Biochemist: This site mixes exposed hydrophobic side chains with arginines and carboxylates, all on helices. How does a binder cover the oily parts while satisfying the charges? The target is a DUF2470 domain-containing protein from an Actinomycetes bacterium.

Target sequence: MSFDPEIVAGVCGYMNSNQAENNVFMVQWLGERREATSATMIGFDETGVDFSARVGDEETVVRLPWTHEISTRDEVREQLFVLLDRAMQVYEP

Starting antibody Fv: VH: EVQLVESGGGLVQPGGSLRLSCAASGLTIEKDDMRWVRQAPGKGLEWVSLILYSGRTNYADSVKGRFIISRHNSKNILYLQMNSLRAEDTAVYFCARDDFDKGLDVWGQGTAVTVSA VL: DIQLTQSPSFLSASVGDRVTITCRASQGINNLLAWYQQKPGRAPKLLIYAASILQSGVPSRFSGSGSGTVFTLTISSLQPEDFATYYCQQLYSFPFTFGQGTKLEIK

Folding the sequences together gives this model.
Amino acid sequence: MSFDPEIVAGVCGYMNSNQAENNVFMVQWLGERREATSATMIGFDETGVDFSARVGDEETVVRLPWTHEISTRDEVREQLFVLLDRAMQVYEP
Amino acid sequence: EVQLVESGGGLVQPGGSLRLSCAASGLTIEKDDMRWVRQAPGKGLEWVSLILYSGRTNYADSVKGRFIISRHNSKNILYLQMNSLRAEDTAVYFCARDDFDKGLDVWGQGTAVTVSA
Amino acid sequence: DIQLTQSPSFLSASVGDRVTITCRASQGINNLLAWYQQKPGRAPKLLIYAASILQSGVPSRFSGSGSGTVFTLTISSLQPEDFATYYCQQLYSFPFTFGQGTKLEIK
Repeated sequence: MSFDPEIVAGVCGYMNSNQAENNVFMVQWLGERREATSATMIGFDETGVDFSARVGDEETVVRLPWTHEISTRDEVREQLFVLLDRAMQVYEP
Repeated sequence: EVQLVESGGGLVQPGGSLRLSCAASGLTIEKDDMRWVRQAPGKGLEWVSLILYSGRTNYADSVKGRFIISRHNSKNILYLQMNSLRAEDTAVYFCARDDFDKGLDVWGQGTAVTVSA
Repeated sequence: DIQLTQSPSFLSASVGDRVTITCRASQGINNLLAWYQQKPGRAPKLLIYAASILQSGVPSRFSGSGSGTVFTLTISSLQPEDFATYYCQQLYSFPFTFGQGTKLEIK
């Protein structure tokens, strides 16, 4: 089961152009790559979201799971806020 | 049903202040990106201010330093404190939810502000 | 800031006509463009997002196309209730600017 490609492109594009700090933040604290300097959202499906994260000189794919299987764009938005909430909870300044 | 209802508009003299309110139902203002957008009589849409999920705020240059966006999480209300009002601030003010790449998918009905001597 | 220029600014058409409105961005914005309809005295209503995706509850006579810098909104068979002003908005780069609007009048 997959999302309409235009939906995936729209959400990823928005997150990459306007929420890049939040992409990095989620990868650092939920993806356990504290040294990551950038993170590009490259796609998502019914079970999670994928980022391409830069760590040092390398790019690595980081998968963050949703809390449950989802099927709608509204659920993707809700789950991204859940991930941001979780990152804020584990964040140690 | 998701609703946004603005209030607090009215007639005010130049240099005066007003606080606009936007009451939400069916959505949680604390957990959304929210905006104020205005429309002067006979004119187009102009963004005014935003507050992101994170609490970060931003303002159009024309209102920066005079307007303050804020929210009251337990009352589920978005505010716009407007100070040092000018004639060019005369407009209908809308609150709206920002839904990522969808833009503004939920709008209130607007509240009118008239700044006149 | 990214400027959006709509053309035409003003359009007069008859019921049943096919109407096309263009939005041109001052730089590439991928597909991150939304279209709104606003009737006099009312709040804008989202019609199209991501350039081509129809918002729920919007009649199928509305469609959007384009990417990069040039985008179009099309009404395939104009109805009396389509008399309104139409705005585009880019969601690529803050601030998320609007086009100046296109006022559609029914002949």

Structural biologist: Every structure and binding outcome here is computed, not measured. H: and L: mark the antibody's heavy and light chains, each numbered sequentially; unprefixed residues are the target's. Initially, H:Phe100 in CDR-H3 lies against Tyr14, Met15, Arg77, Leu80 and Phe81. H:Asp32 pairs with Arg77, H:Asp101 with Arg73, and H:Asp99 with both. The light chain follows the helix from Glu6 to Asn18.

Biochemist: Does binding rise with H:K31I and H:F100Y together?

Structural biologist: No, predicted binding falls. In CDR-H1, isoleucine trades the lysine's salt bridge to Asp85 for packing against Phe81, which the new tyrosine no longer contacts. H:Tyr53 also loses its hydrogen bond to Asp85. Either an unpaired carboxylate or a hydroxyl among hydrophobic groups could be costly.

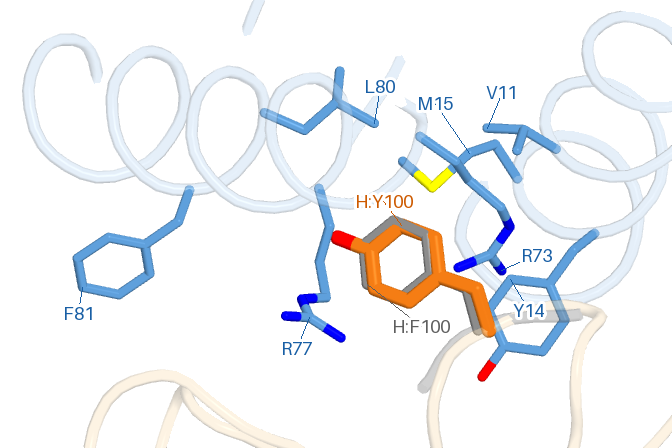
H:F100Y near Tyr14, Met15 and Phe81, with the old side chain gray, the new orange and target residues blue. Only one of the repeated predictions is pictured each time, with dashes for its possible hydrogen bonds; the text goes by what most predictions agree on, which may be fewer bonds.

Biochemist: After H:D98E, does the antibody bind more or less avidly?

Structural biologist: Apparently neither; predicted binding is unchanged. This CDR-H3 aspartate only grazes Arg77. The longer glutamate hydrogen-bonds to Tyr14, but H:Asp101 loses contact with Val11.

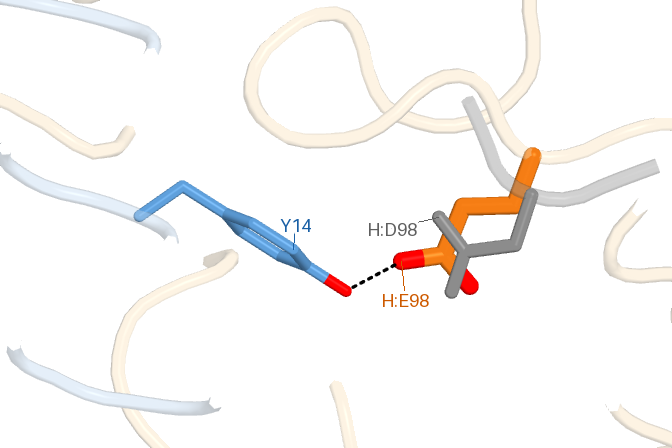
H:D98E beside Tyr14.

Biochemist: What do H:K31R and H:D101Q do to complex formation?

Structural biologist: It is predicted to be strongly disfavoured, with no reliable docking arrangement. Arginine keeps a positive charge, whereas glutamine removes the negative one facing Arg73, my suspect in this pair.

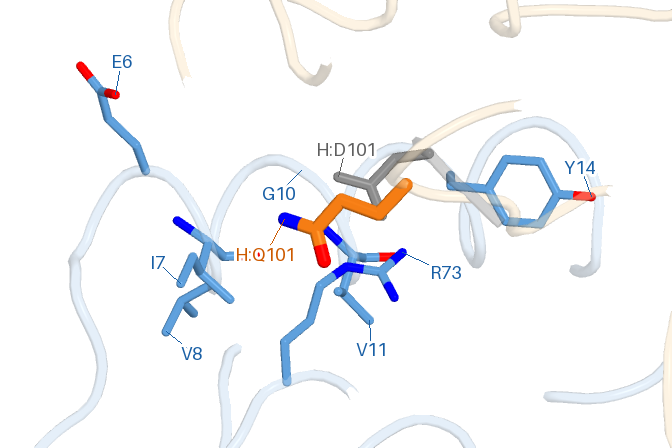
H:D101Q laid onto the current lead's pose, near Gly10, Val11 and Arg73.

Biochemist: How does predicted affinity change with H:R97D?

Structural biologist: Predicted affinity holds steady. At the base of CDR-H3, a like-charge encounter with Arg77 becomes a salt bridge. Perhaps Arg77, already flanked by aspartates, gains little from another.

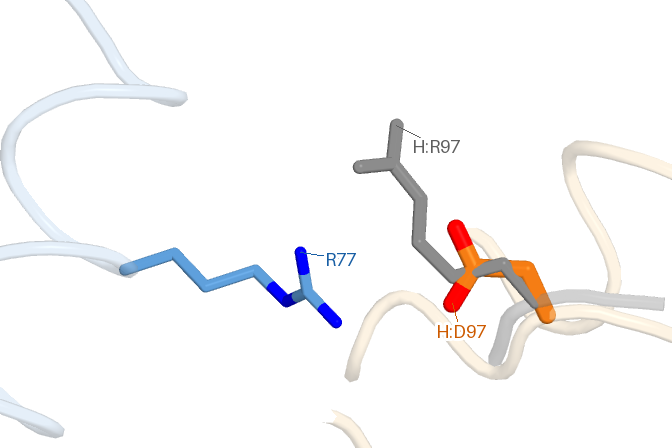
H:R97D beside Arg77.

Biochemist: Does binding rise with H:K31R alone?

Structural biologist: No, it stays flat in the prediction. Arginine bridges to Asp85 just as lysine does. That points to H:D101Q as the problem in the earlier pairing.

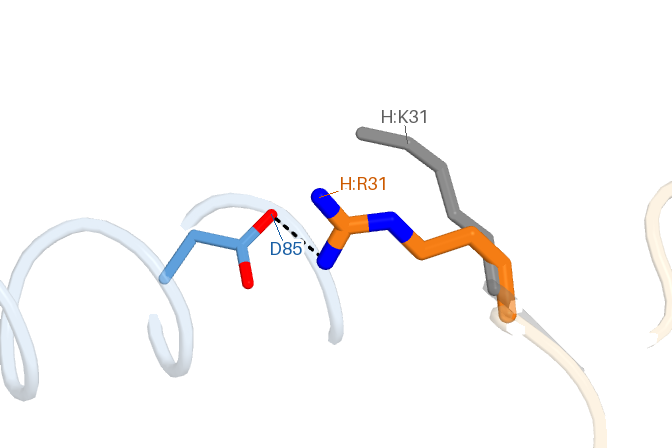
H:K31R beside Asp85.

Biochemist: Is binding more or less avid after H:L104P?

Structural biologist: More avid, the prediction suggests, so this becomes the current lead. Neither residue makes lasting target contact. Elsewhere, H:Phe100 takes over Val11 from H:Asp101, H:Asp33 reaches Phe81, and H:Tyr53 loses its Asp85 hydrogen bond. Proline restricts the backbone, so it may help shape CDR-H3 for binding.

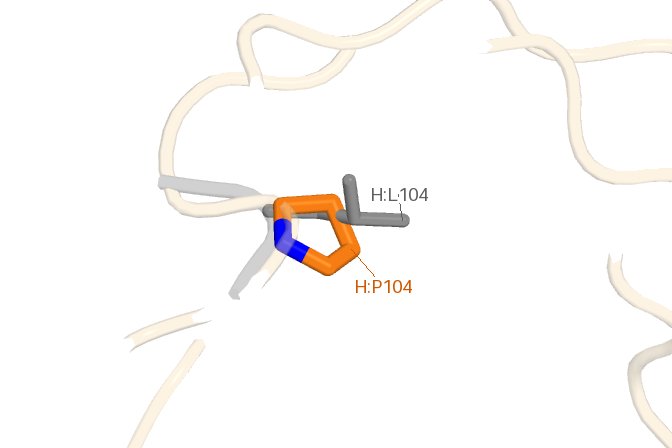
H:L104P, with no target residue close enough to draw.

Biochemist: How do H:L52K and L:F96W affect complex formation?

Structural biologist: It is predicted to be favoured, and both join the current lead. In CDR-H2, leucine merely brushes Gln19; lysine lies along it, hydrogen-bonds to the Asn18 backbone and pairs with Glu21. In CDR-L3, tryptophan retains packing against Tyr14 and Asn18 and adds a hydrogen bond to Asn18. H:Tyr53 also regains its Asp85 bond. Both mutations bring donors to a polar patch, but their contributions cannot be separated.

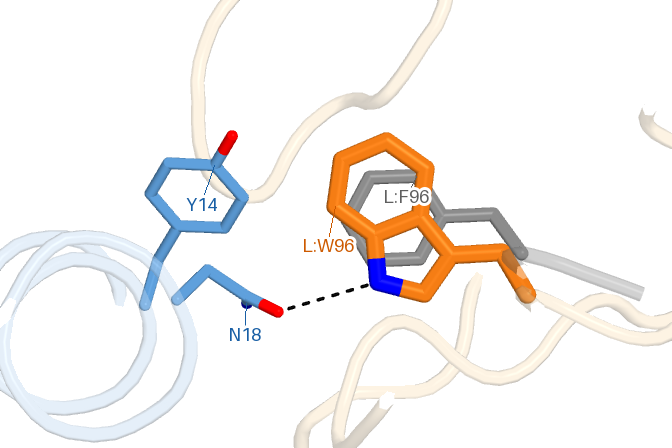
L:F96W beside Tyr14 and Asn18.

Biochemist: What happens to predicted affinity with H:D98S and H:F100L?

Structural biologist: Predicted affinity falls. Serine gives up aspartate's charge and its glancing contacts with Tyr14 and Arg77. Leucine retains Val11, Tyr14 and Arg77 but falls short of Met15, Leu80 and Phe81. This trial cannot say which loss matters.

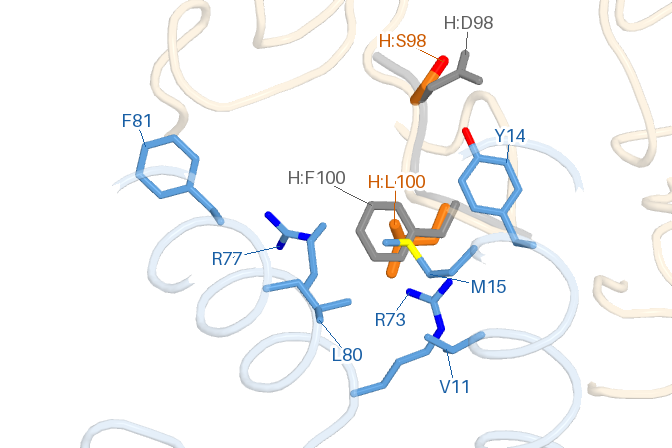
H:F100L and H:D98S near Tyr14, Arg77 and Phe81.

Biochemist: Does binding rise after H:D101S and H:K102E?

Structural biologist: No, predicted binding collapses, leaving no trustworthy pose. Glutamate should relieve the lysine's repulsion with Arg73, but serine removes the aspartate's salt bridge to it. An acid one position along apparently cannot substitute, though losing the lysine's packing against Arg73 may also hurt.

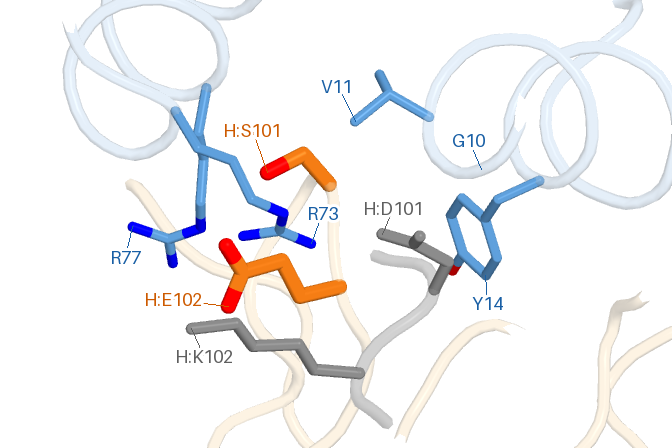
H:D101S and H:K102E laid onto the current lead's pose, near Gly10 and Arg73.

Biochemist: With H:D98E and H:F100L, is binding more or less avid?

Structural biologist: More avid, by prediction, and both enter the current lead. Leucine again contacts Val11, Tyr14 and Arg77, while H:Glu98 makes a backbone hydrogen bond to Arg77. With leucine present, glutamate clearly outperforms serine, perhaps through its charge. Since H:D98E alone was neutral in the starting design, the gain may depend on the combination.

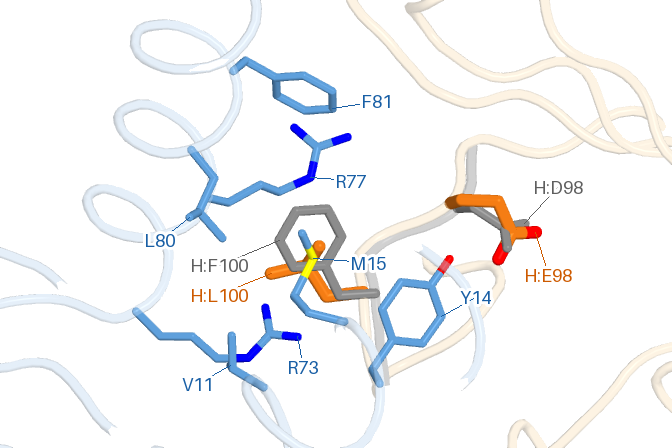
H:F100L and H:D98E near Val11, Tyr14 and Arg77.

Biochemist: What does H:L100V do to complex formation?

Structural biologist: It is predicted to be strongly disfavoured. Valine touches the same residues, but H:Glu98 loses its Arg77 bond and H:Lys52 its Gln19 packing. The contacts hardly explain so large a drop; a shorter, beta-branched side chain may fit loosely or distort the loop.

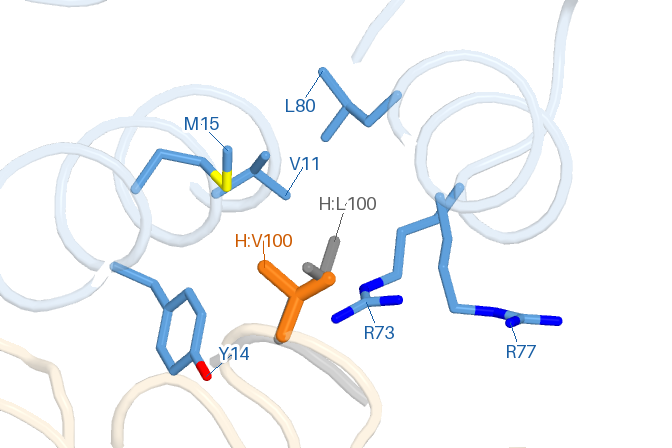
H:L100V near Val11, Tyr14 and Arg77.

Biochemist: How does predicted affinity respond to H:D99E and H:L100F?

Structural biologist: Predicted affinity falls sharply. Glutamate keeps the bridges to Arg73 and Arg77, and phenylalanine regains Met15 and Leu80, while the H:Glu98 bond to Arg77 disappears. Phenylalanine served in earlier leads, so I suspect the longer acid or crowding from the combination.

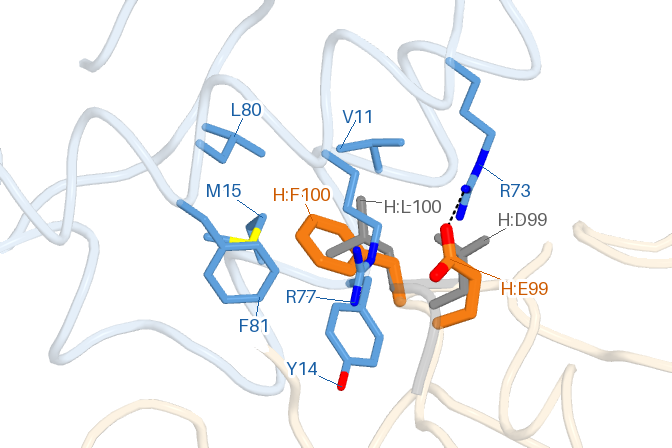
H:L100F and H:D99E near Met15, Arg73 and Arg77.

Biochemist: Does binding rise with H:D33T and H:Y53L?

Structural biologist: No, predicted binding drops steeply. In CDR-H1, threonine loses aspartate's hydrogen bond to Gln19. In CDR-H2, leucine keeps tyrosine's contacts with Phe81 and Leu84 but loses Met88 and the Asp85 hydrogen bond. Either mutation could be responsible.

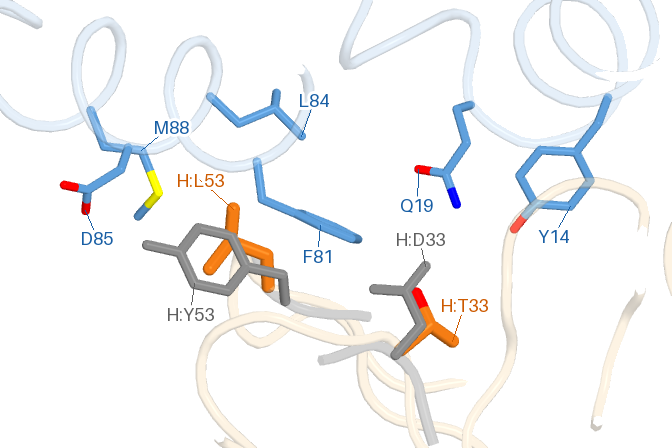
H:Y53L and H:D33T near Gln19, Phe81 and Asp85.

Biochemist: Do H:L100I and L:L32M make binding more or less avid?

Structural biologist: Far less avid, the model suggests, and it finds no dependable pose. Both original leucines lie against Tyr14, the CDR-L1 one also covering Gly13. Isoleucine is beta-branched like valine, hinting at a shape problem, but the flexible methionine may contribute.

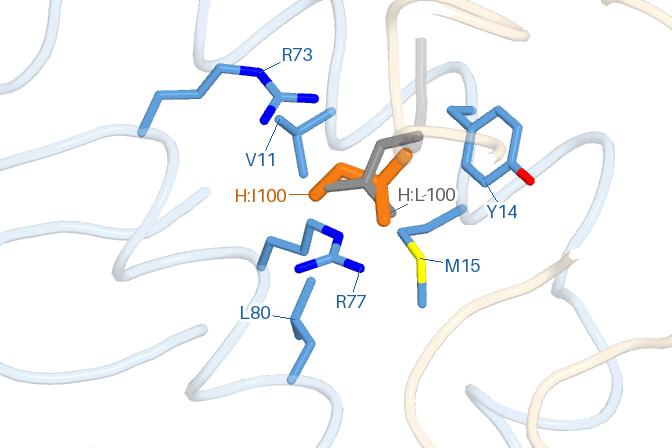
H:L100I laid onto the current lead's pose, near Val11, Tyr14 and Arg77.

Biochemist: What becomes of complex formation with H:S54G and L:L32F?

Structural biologist: It is predicted to be heavily disfavoured. Phenylalanine keeps Gly13 but loses Tyr14, perhaps because its ring fits poorly against the helix. Glycine removes only a faint contact with Asn22, yet could loosen CDR-H2, where H:Tyr53 loses Met88.

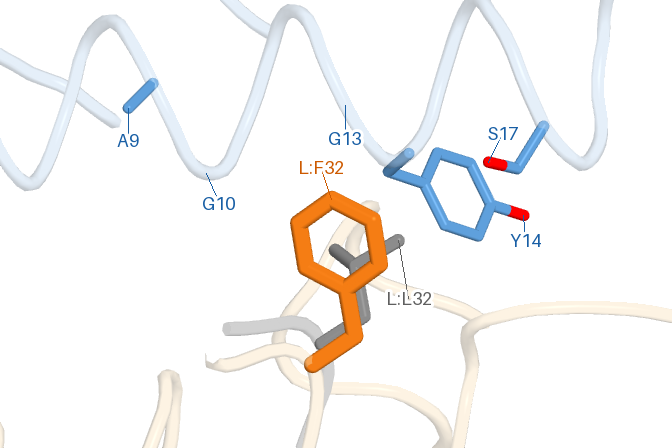
L:L32F near Gly13 and Tyr14.

Biochemist: How does predicted affinity change with H:Y53A?

Structural biologist: Predicted affinity holds steady. Alanine retains only Phe81, giving up Leu84, Asp85 and Met88, while H:Lys31 gains Phe81 and H:Asp101 gains Tyr14. The H:Glu98 bond to Arg77 goes too, so both it and the tyrosine look dispensable. That shifts suspicion towards H:D33T in the earlier pair, although leucine could be harmful where alanine is not.

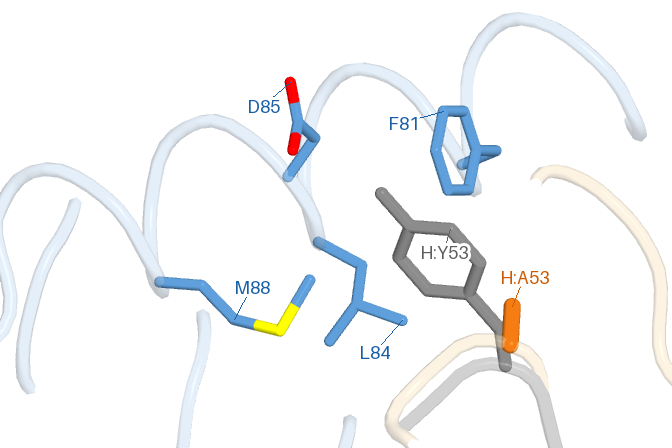
H:Y53A near Phe81, Leu84, Asp85 and Met88.

Biochemist: Does binding rise after H:D101W and L:L32Q?

Structural biologist: No, predicted binding plunges, with no credible arrangement of the complex. Tryptophan replaces the Arg73 salt bridge with bulk beside Gly10, and glutamine puts a polar group where leucine covers Gly13 and Tyr14. Either is plausibly disruptive.

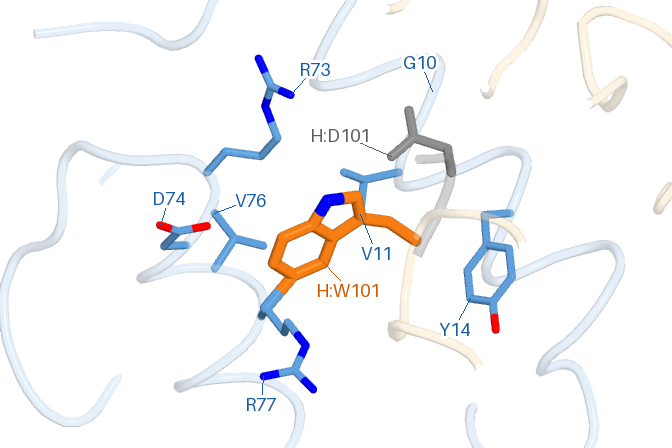
H:D101W laid onto the current lead's pose, near Gly10, Val11 and Arg73.

Biochemist: Which design is best overall?

Structural biologist: The one carrying H:L52K, H:D98E, H:F100L, H:L104P and L:F96W. It is predicted to bind far better than the start, with a confidently modelled interface.

Its sequence: VH: EVQLVESGGGLVQPGGSLRLSCAASGLTIEKDDMRWVRQAPGKGLEWVSLIKYSGRTNYADSVKGRFIISRHNSKNILYLQMNSLRAEDTAVYFCAREDLDKGPDVWGQGTAVTVSA VL: DIQLTQSPSFLSASVGDRVTITCRASQGINNLLAWYQQKPGRAPKLLIYAASILQSGVPSRFSGSGSGTVFTLTISSLQPEDFATYYCQQLYSFPWTFGQGTKLEIK

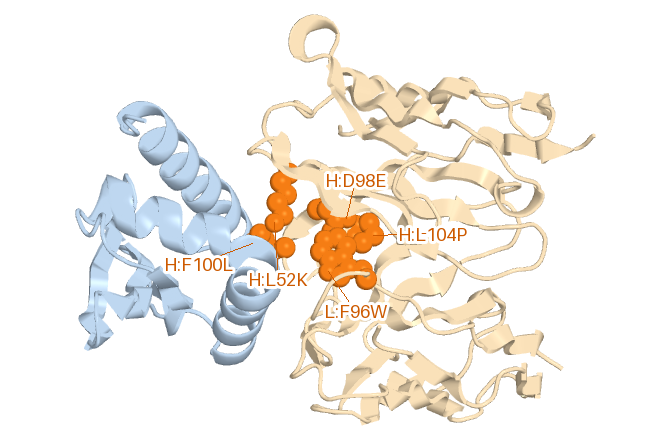
The whole final complex, with the target pale blue, the antibody pale orange and the mutated side chains as orange spheres.

Biochemist: So what does this target want from a binder?

Structural biologist: The predictions favour aspartates at H:32, H:99 and H:101 facing Arg73 and Arg77. Around Tyr14, they favour well-fitted hydrophobic groups: leucine at H:100, accompanied by H:Glu98, and leucine at L:32. The polar patch of Asn18, Gln19 and Glu21 suits hydrogen-bonding partners, namely H:Asp33 and the jointly introduced H:Lys52 and L:Trp96. Away from the interface, proline at H:104 is favoured, while H:53 tolerates alanine and H:31 takes lysine or arginine.

They argue against beta-branching at H:100, lengthening H:Asp99, and replacing H:Asp101 or L:Leu32, although only valine at H:100 was tested alone. Extra contacts do not guarantee better predicted binding here; the shape and placement of each side chain appear to matter more.